Mutating an antibody Fv against glucosamine 6-phosphate N-acetyltransferase

The target was glucosamine 6-phosphate N-acetyltransferase from Rhodosorus marinus.

Target sequence: MEAFKVRYMESEDYDRGLFEVLQQLTTSPKVERQVFEKLLEEVKSDGYYHWMVVEVDGLVVGCGSLVVERKLIHSCGLVGHVEDVVVDESVRGKGAGKALIKKLSEKAKEVGCYKAILDCQDDRVPFYEKCDYNRRGAQMALYF

Starting Fv, numbered sequentially along each chain: VH: EVQLQESGPSLVKPSQTLSLTCSVTGDVEFVVAISWIRKFPGNKLEYMGYIFLPRFTNYHPSLKSRISITRDTSKNQYYLQLNSVTTEDTATYYCASGIFSVWGAGTTVTVSS VL: DIVLTQSPATLSVTPGDSVSLSCRASQSVSTSLHWYQQKSHESPRLLIKYASKSMSGIPSRFSGSGSGTDFTLSINSVETEDFGMYFCQQYSVSLSTFGGGTKLEIK

A model of the two together, with the target as the first chain:
């Protein structure tokens, strides 16, 4: 039984609760439909951004991003960056988040990344460890 | 498999508040949104509003001054409250999940003195 | 508000006939248009989502088409169990409306 479906983001997700879920991640205004659709089309053609959603019964309850970084090191290797992960609180602990991270991590491996990395708050470390990530260091930020 | 069942009074007096319950059984963890829809005499359907995830509600503009949709996840129940009813609120009330893939059986409410 | 106009209001047919039911939106809804069947004393049943995507378990004789403002539900070779009401619905988390319905009845 497939309780949660993880799939690529679609333009119709604008009507399926995508921005309502994203508001849990940050206080961002809902963008205009045309702005979202144009950006999504650019991301799909780019090949370095993989925007995915978690769907239940036709509605978006989570989303996340994989960004593929080119490097000079590791024989011009690729690194996947998992970003902007949100899964609604009411479906957390029910496998939706793990399924999302698994799909993003599998995509990173599929496209040739030698690793996938992310940053998270301390209270989220146990969750990502269940997704086979290991704690590696500290995040540093400079706000402008 | 998810099942939905509406319950509440079948008769409500004008100016009172109509309160209905949608009870969810089965695979309850996969219900992330509940909508309320009513069918008037004459087979006209009206979308009333929804609750999506814990904090998102949206109501039909014609009802938003008197409608409230809430949930109790510990009981797997969703509630419709419609204030200041009139005889024009007589209808069969349904709850539906998600993009309306599963509907309850409906409950008929008559508003009359 | 988006108004959905369904036509005809009533469609009388003989089993075996093929029919088309129309739904017109007062403004573009892209493909966010869904079709429901409701038989007497039953709850509505979702047949087609997003204009053309059939739900699991729906007979192949049902199909949907259209985008923008003009949508069609087609039933090839109507069967006796198909008689009842058919509704279109525009769905968005920000706004949803139903059409007035088409009654499909036996001639």
């Amino acid at each position: 039984m497939e309780a949660f479906k993880v799939r690529y983001m679609e333009s119709e997700d604008y009507d399926r609760g995508l921005f309502e879920v994203l508001q849990q991640l940050t206080t961002s205004p809902k963008v205009e439909r045309q702005v979202f659709e144009k950006l999504l089309e650019e991301v799909k053609s780019d090949g370095y951004y993989h925007w995915m959603v978690v769907e239940v019964d036709g509605l978006v309850v989570g989303c996340g991003s994989l960004v593929v970084e080119r490097k000079l090191i590791h024989s011009c290797g690729l690194v996947g960056h998992v970003e902007d992960v949100v899964v609604d609180e009411s479906v957390r602990g029910k496998g939706a988040g793990k399924a999302l991270i698994k799909k993003l991590s599998e995509k990173a491996k599929e496209v040739g990344c030698y690793k996938a990395i992310l940053d998270c708050q301390d209270d989220r470390v146990p969750f990502y460890e269940k997704c086979d990530y290991n704690r590696r260091g500290a995040q540093m930020a400079l706000y402008f | 498999e998810v099942q939905l069942q509406e319950s509440g009074p079948s008769l409500v007096k004008p100016s009172q508040t109509l309160s209905l319950t949608c009870s969810v059984t089965g695979d309850v963890e996969f219900v992330v949104a509940i909508s309320w829809i009513r069918k008037f005499p004459g087979n006209k359907l009206e979308y009333m509003g929804y609750i999506f995830l814990p904090r998102f509600t949206n109501y039909h503009p014609s009802l938003k001054s008197r409608i409230s949709i809430t949930r109790d996840t510990s009981k797997n129940q969703y509630y419709l409250q419609l204030n200041s009813v009139t005889t024009e609120d007589t209808a069969t009330y349904y709850c539906a999940s998600g993009i309306f893939s599963v509907w309850g059986a409906g409950t008929t409410v008559t508003v009359s003195s | 508000d988006i108004v959905l106009t369904q036509s005809p209001a009533t469609l009388s047919v003989t089993p075996g006939d093929s029919v088309s039911l129309s739904c017109r939106a007062s403004q573009s809804v892209s493909t966010s248009l869904h079709w429901y069947q409701q038989k007497s004393h039953e709850s509505p049943r979702l047949l087609i989502k997003y204009a053309s995507k059939s739900m699991s378990g729906i007979p192949s004789r049902f199909s949907g088409s259209g985008s923008g403002t003009d949508f069609t539900l087609s039933i090839n070779s109507v069967e006796t169990e198909d008689f009842g009401m058919y509704f279109c619905q525009q769905y968005s988390v920000s706004l949803s409306t139903f059409g007035g319905g088409t009654k499909l009845e036996i001639k």

All structures here were computed, and every binding outcome was judged from the predicted interface rather than measured.

The first design put light-chain V93->Y into CDR-L3 of the starting Fv, and the mutation left predicted affinity about unchanged. The valine had formed a backbone-to-backbone hydrogen bond with target D15 and rested against target D15, R16 and G17. The bulkier tyrosine only grazed D15. Hydrogen bonds from light-chain S32 and S92 to target D15, and from heavy-chain S97 to target D57, also disappeared. The contacts do not explain why these losses cost so little. The starting Fv remained the current lead.

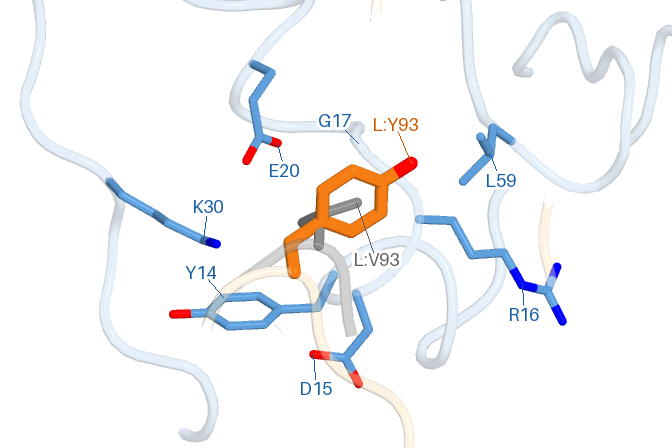
Light-chain V93->Y near target D15, R16 and G17, with the old side chain in gray, the new one in orange and target residues in blue. Dashes in these pictures mark polar contacts in a single prediction; a bond that most other predictions lack is treated as absent in the text.

With heavy-chain F52->I in CDR-H2, the complex was predicted to form far less readily than with the current lead. The phenylalanine had lain against target G17, in a loop, and L59, on a strand. With isoleucine, the binder could not be placed reliably on the target. Glycine has no side chain and leaves a surface that a flat ring can approach closely, which a shorter, branched group may cover poorly. The mutation was dropped.

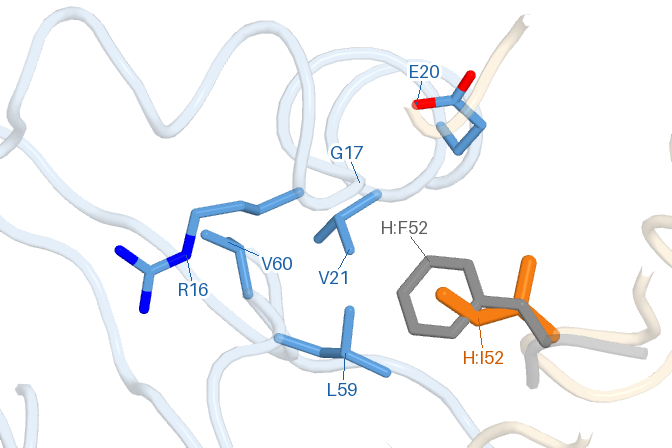
Heavy-chain F52->I beside target G17, E20 and L59.

The next design combined heavy-chain E29->D in CDR-H1 with heavy-chain F52->L, and its modelled hold on the target was far looser than the current lead's. E29 had touched target K94, and F52 had covered target G17 and L59, but no trustworthy binding arrangement emerged for the double mutant. Aspartate kept the charge with less reach, while leucine kept the hydrophobicity without the ring. The earlier isoleucine result made position 52 the likelier cause, though this design could not separate the two. Neither mutation was kept.

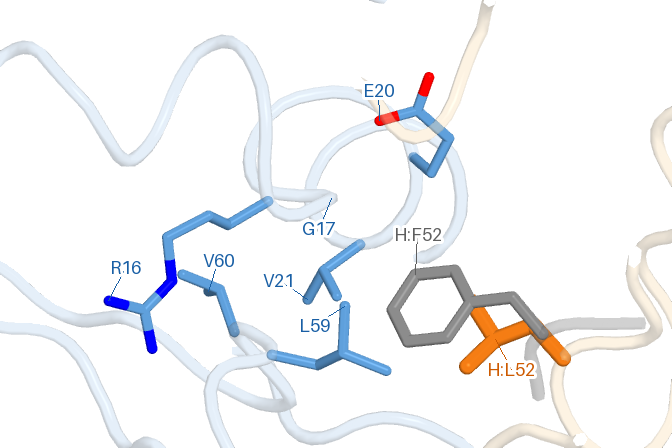
Heavy-chain F52->L with target G17, V21 and L59.

For predicted binding, heavy-chain F52->T was strongly detrimental. Threonine offered a small, partly polar side chain where the ring had met target G17 and L59, and the position of the binder became uncertain. Since the hydrophobic replacements had fared badly too, the loss of the ring's size and shape seemed a better explanation than the added hydroxyl. The current lead stood.

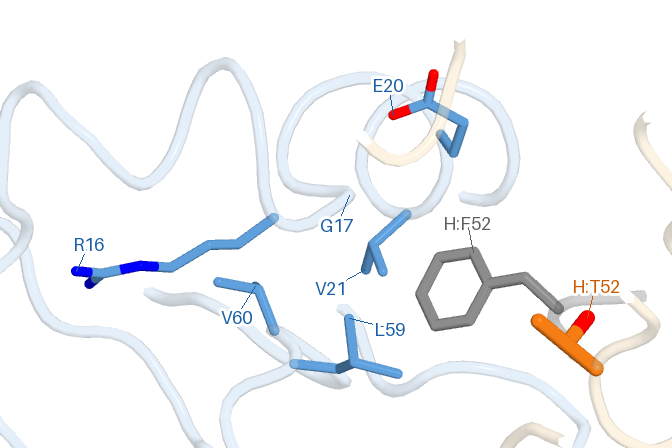
Heavy-chain F52->T in the vicinity of target G17 and L59.

In silico, the affinity of the heavy-chain I99->K design declined sharply relative to the current lead. This CDR-H3 isoleucine had nestled against target G58 and L59 while its backbone hydrogen-bonded to that of target D57. The lysine design gave no dependable model of the complex. Although acidic D57 was close by, the isoleucine side chain had occupied a nonpolar spot, where burying a charge would probably be costly. I99 was retained.

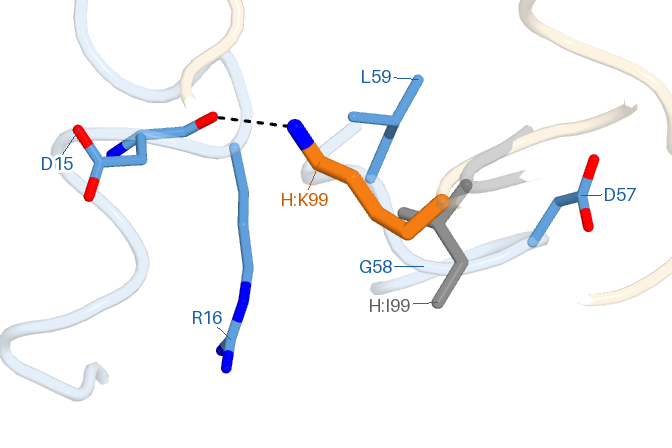
Heavy-chain I99->K next to target D57, G58 and L59.

Comparing heavy-chain L53->K in CDR-H2 with the current lead gave a clear advantage to the lead in predicted binding. The leucine had leaned on target D88, in the acidic loop that continues through E89. Lysine might have paired with that aspartate, but the prediction did not settle on a reliable complex. The leucine's compact nonpolar bulk may have mattered more than a possible charge pair, and it stayed.

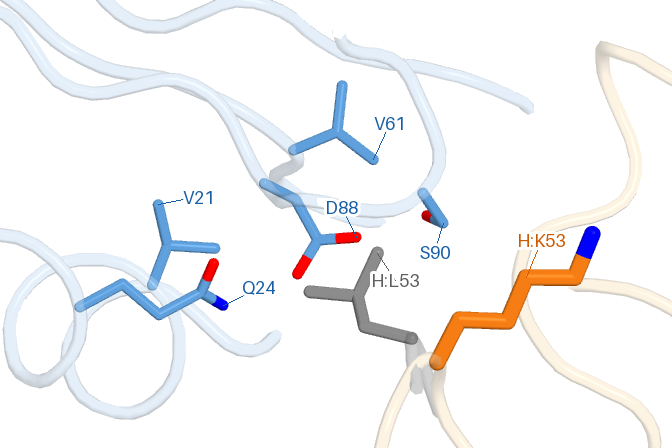
Heavy-chain L53->K among target V21, V61 and D88.

Heavy-chain A33->T, in CDR-H1, lowered predicted affinity greatly. The alanine had made only glancing contact with target L59, yet with threonine there the binding geometry was left unresolved. So faint a contact does not account for so large a drop. One possibility is that the branched side chain crowded the neighbouring binder residues gathered around L59. The mutation was discarded.

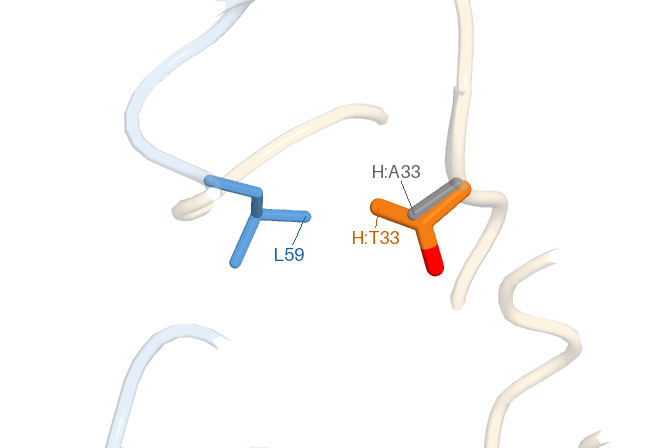
Heavy-chain A33->T with target L59.

After heavy-chain F30->N, also in CDR-H1, the complex was expected to form about as readily as before. The phenylalanine had sat against target A3, near the N-terminus, and the smaller, polar asparagine did the same. Elsewhere, the salt bridge between heavy-chain R55 and target E89 was lost. Neither that bridge nor a ring at position 30 appeared essential. With no gain, the current lead was unchanged.

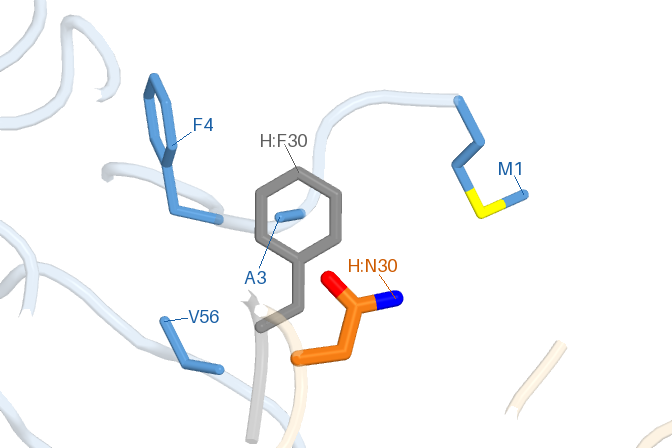
Heavy-chain F30->N near target M1, A3 and F4.

Judged against the current lead, the heavy-chain E29->G design had a modelled grip that was neither firmer nor looser. The glutamate had contacted target K94, whereas glycine merely brushed target S90 and K94. Light-chain Y50 gained a hydrogen bond to the backbone of target G58, and light-chain S32 lost its bond to target D15. The glutamate side chain seemed dispensable, which pointed further toward F52->L as the trouble in the earlier double mutant. The glycine was not adopted.

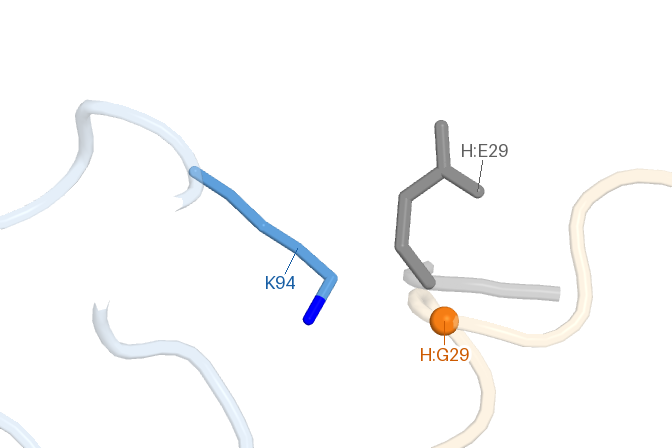
Heavy-chain E29->G with target K94.

Heavy-chain F52->S was highly detrimental to computed binding. Serine left little side chain to cover target G17 and L59, and again no credible docked arrangement was found. Every replacement tried at this position, polar or hydrophobic, had lacked a ring and come with a steep decline, suggesting that this patch needed a broad, flat partner. F52 stayed in the current lead.

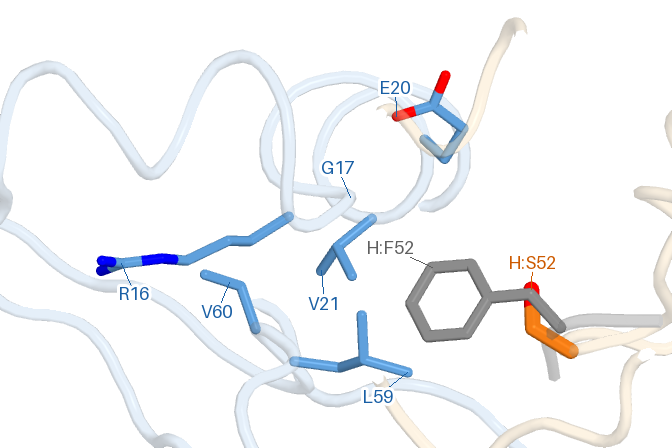
Heavy-chain F52->S facing target G17 and L59.

In silico, heavy-chain P54->G in CDR-H2 improved affinity over the current lead. The proline had touched target S90, while the glycine made no lasting contact with the target. Nearby, heavy-chain F56 gained a contact with the helical target residue Q23. The salt bridge from heavy-chain R55 to target E89 and the hydrogen bond from light-chain S32 to target D15 were both lost. Proline restricts the backbone and glycine frees it, so the loop may have settled into a better fit against the helix. This design became the current lead.

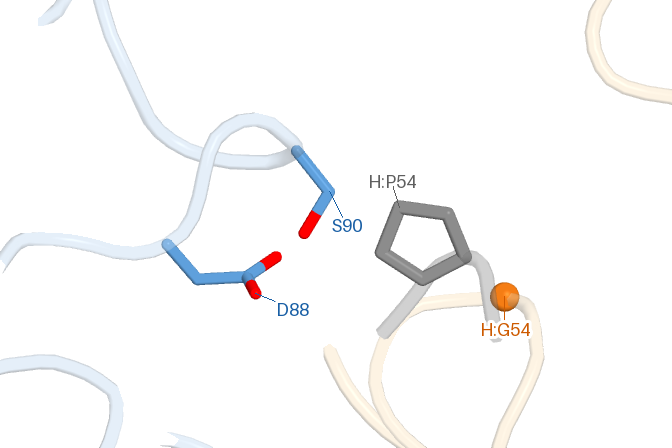
Heavy-chain P54->G alongside target D88 and S90.

Light-chain Y91->F and V93->I, made together in CDR-L3, took the advantage over the current lead in predicted binding. Phenylalanine kept the tyrosine's contact with target L59 while shedding the hydroxyl. Isoleucine kept the valine's backbone hydrogen bond and contact with target D15, but no longer lay against target R16. Both mutations added hydrophobic character, which may have suited the surroundings of L59. The contacts showed no obvious gain, however, and neither mutation could be credited alone. Both were carried into the new current lead.

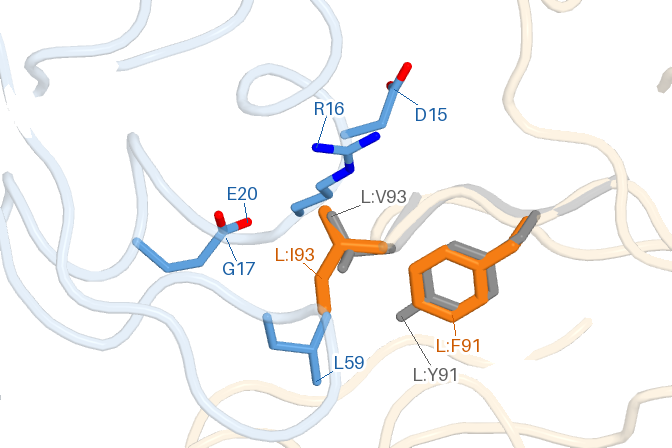
Light-chain Y91->F and V93->I around target D15, R16 and L59.

Pairing light-chain T31->S in CDR-L1 with light-chain Y50->F in CDR-L2 kept predicted affinity essentially where it was. The threonine had hydrogen-bonded to target E12, which the serine scarcely reached. The tyrosine had hydrogen-bonded to target R16 and the backbone of target G58. Phenylalanine, lacking the hydroxyl, lost those bonds but still rested against R16. Such polar contacts may add little when water can substitute for them. The pair was not kept.

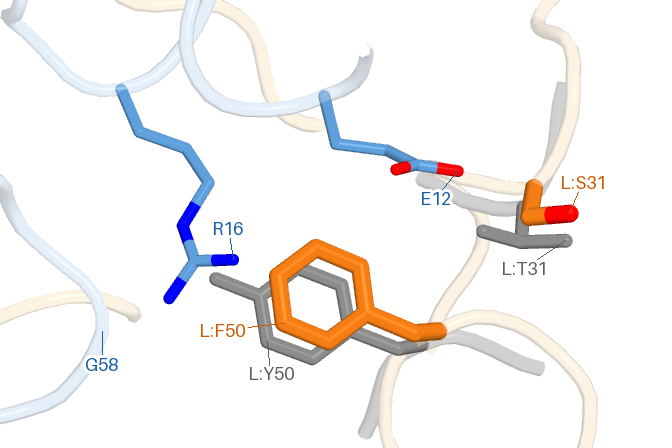
Light-chain T31->S and Y50->F with target E12, R16 and G58.

With heavy-chain S97->K in CDR-H3, the complex was predicted to form as readily as with the current lead. The serine was by now only just in touch with target D57, and the lysine formed a salt bridge to it. Heavy-chain D27 also picked up a contact with target M1. Lysine was thus tolerated here, unlike at heavy-chain position 99, but the cost of desolvating and ordering it may have cancelled the attraction. The serine remained.

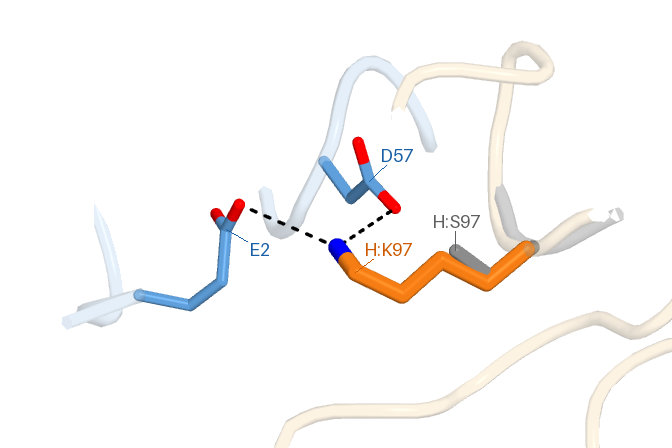
Heavy-chain S97->K near target E2 and D57.

The modelled hold of the light-chain S92->G design was about as firm as the current lead's. This CDR-L3 serine had both touched and hydrogen-bonded to target D15, and glycine left only a trace of that contact. Light-chain I93 gained a contact with target R16, while heavy-chain I99 lost its contact with target L59 and light-chain Y50 lost its bond to the target G58 backbone. The interface seemed able to absorb this reshuffling, and the current lead was retained.

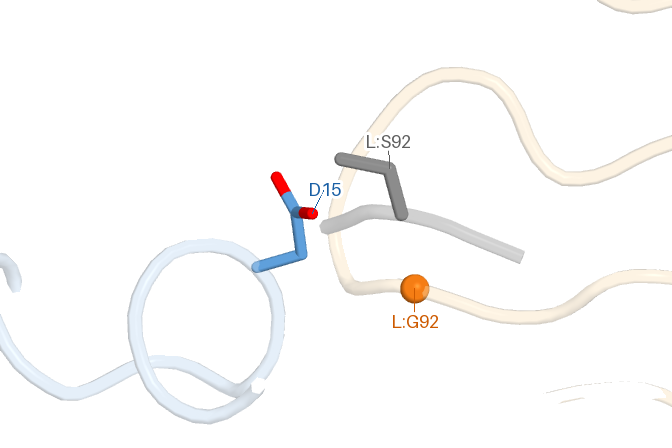
Light-chain S92->G with target D15.

For predicted binding, heavy-chain F30->R was neutral. In the current lead the phenylalanine spread across target M1, A3 and F4, whereas arginine kept only the contact with A3. The hydrogen bond from light-chain Y50 to the target G58 backbone also went. Aromatic, polar and charged residues had now performed alike here, suggesting that the target's N-terminus was an undemanding edge of the site. The mutation was set aside.

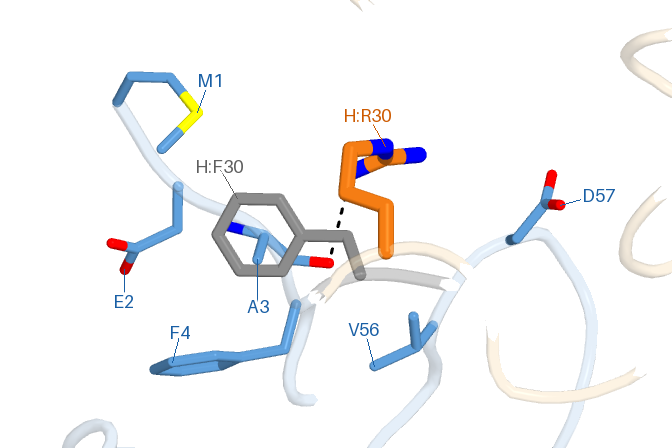
Heavy-chain F30->R beside target M1, A3 and F4.

In silico, the affinity of the heavy-chain Y50->G design, mutated in CDR-H2, rose above that of the current lead. Neither the tyrosine nor the glycine made persistent contact with the target, so the effect was presumably indirect. Light-chain I93 gained a contact with target L59, and light-chain S32 recovered its hydrogen bond to target D15. Meanwhile, heavy-chain F30 lost touch with target F4, and heavy-chain I99 lost its backbone bond to target D57. Removing the bulky ring may have given CDR-L3 room to close in on L59. This design became the current lead.

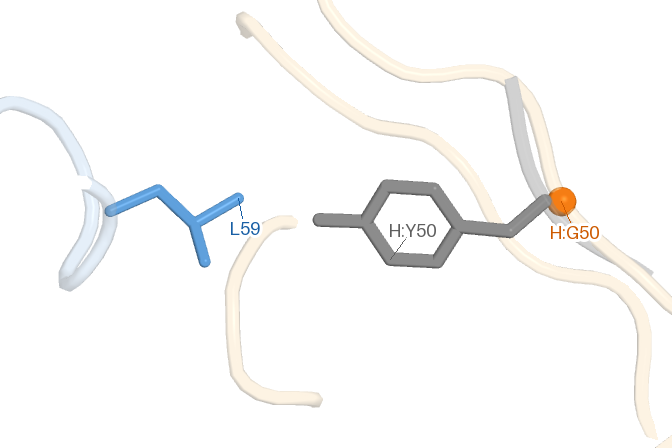
Heavy-chain Y50->G shown with target L59.

That design was the best overall. It carried heavy-chain Y50->G and P54->G with light-chain Y91->F and V93->I. Its interface was modelled with confidence, and its predicted binding was far better than that of the starting Fv.

Final Fv: VH: EVQLQESGPSLVKPSQTLSLTCSVTGDVEFVVAISWIRKFPGNKLEYMGGIFLGRFTNYHPSLKSRISITRDTSKNQYYLQLNSVTTEDTATYYCASGIFSVWGAGTTVTVSS VL: DIVLTQSPATLSVTPGDSVSLSCRASQSVSTSLHWYQQKSHESPRLLIKYASKSMSGIPSRFSGSGSGTDFTLSINSVETEDFGMYFCQQFSISLSTFGGGTKLEIK

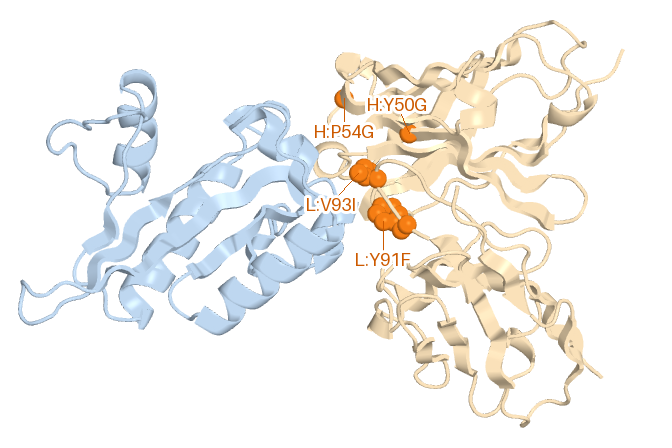
The whole final complex, with the target in pale blue, the binder in pale orange and the side chains that differ from the start as orange spheres.

Taken together, the predictions favored a hydrophobic cluster around target L59, formed by heavy-chain V32, F52 and I99 and light-chain F91 and I93. They favored an aromatic ring at heavy-chain 52, lying over target G17, E20 and L59, nonpolar side chains at heavy-chain 53 and 99, and a small residue at heavy-chain 33. Glycine was preferred at heavy-chain 50 and 54, where room or flexibility may have helped other residues seat, including heavy-chain F56 against target E20 and Q23.

Around that core, the final model matched the target's acidic residues with polar partners: heavy-chain R55 for target D88 and E89, heavy-chain S101 and the G98 backbone for target D57, and light-chain T31, S32 and the I93 backbone for target E12 and D15. Light-chain Y50 lay against target R16. Several polar contacts came and went with little predicted effect, an added salt bridge to D57 brought no gain, and heavy-chain 29 and 30 tolerated quite different side chains. What the predictions disfavored was removing the ring at heavy-chain 52, enlarging heavy-chain 33 to threonine, or putting lysine at heavy-chain 53 or 99, even with a target aspartate nearby.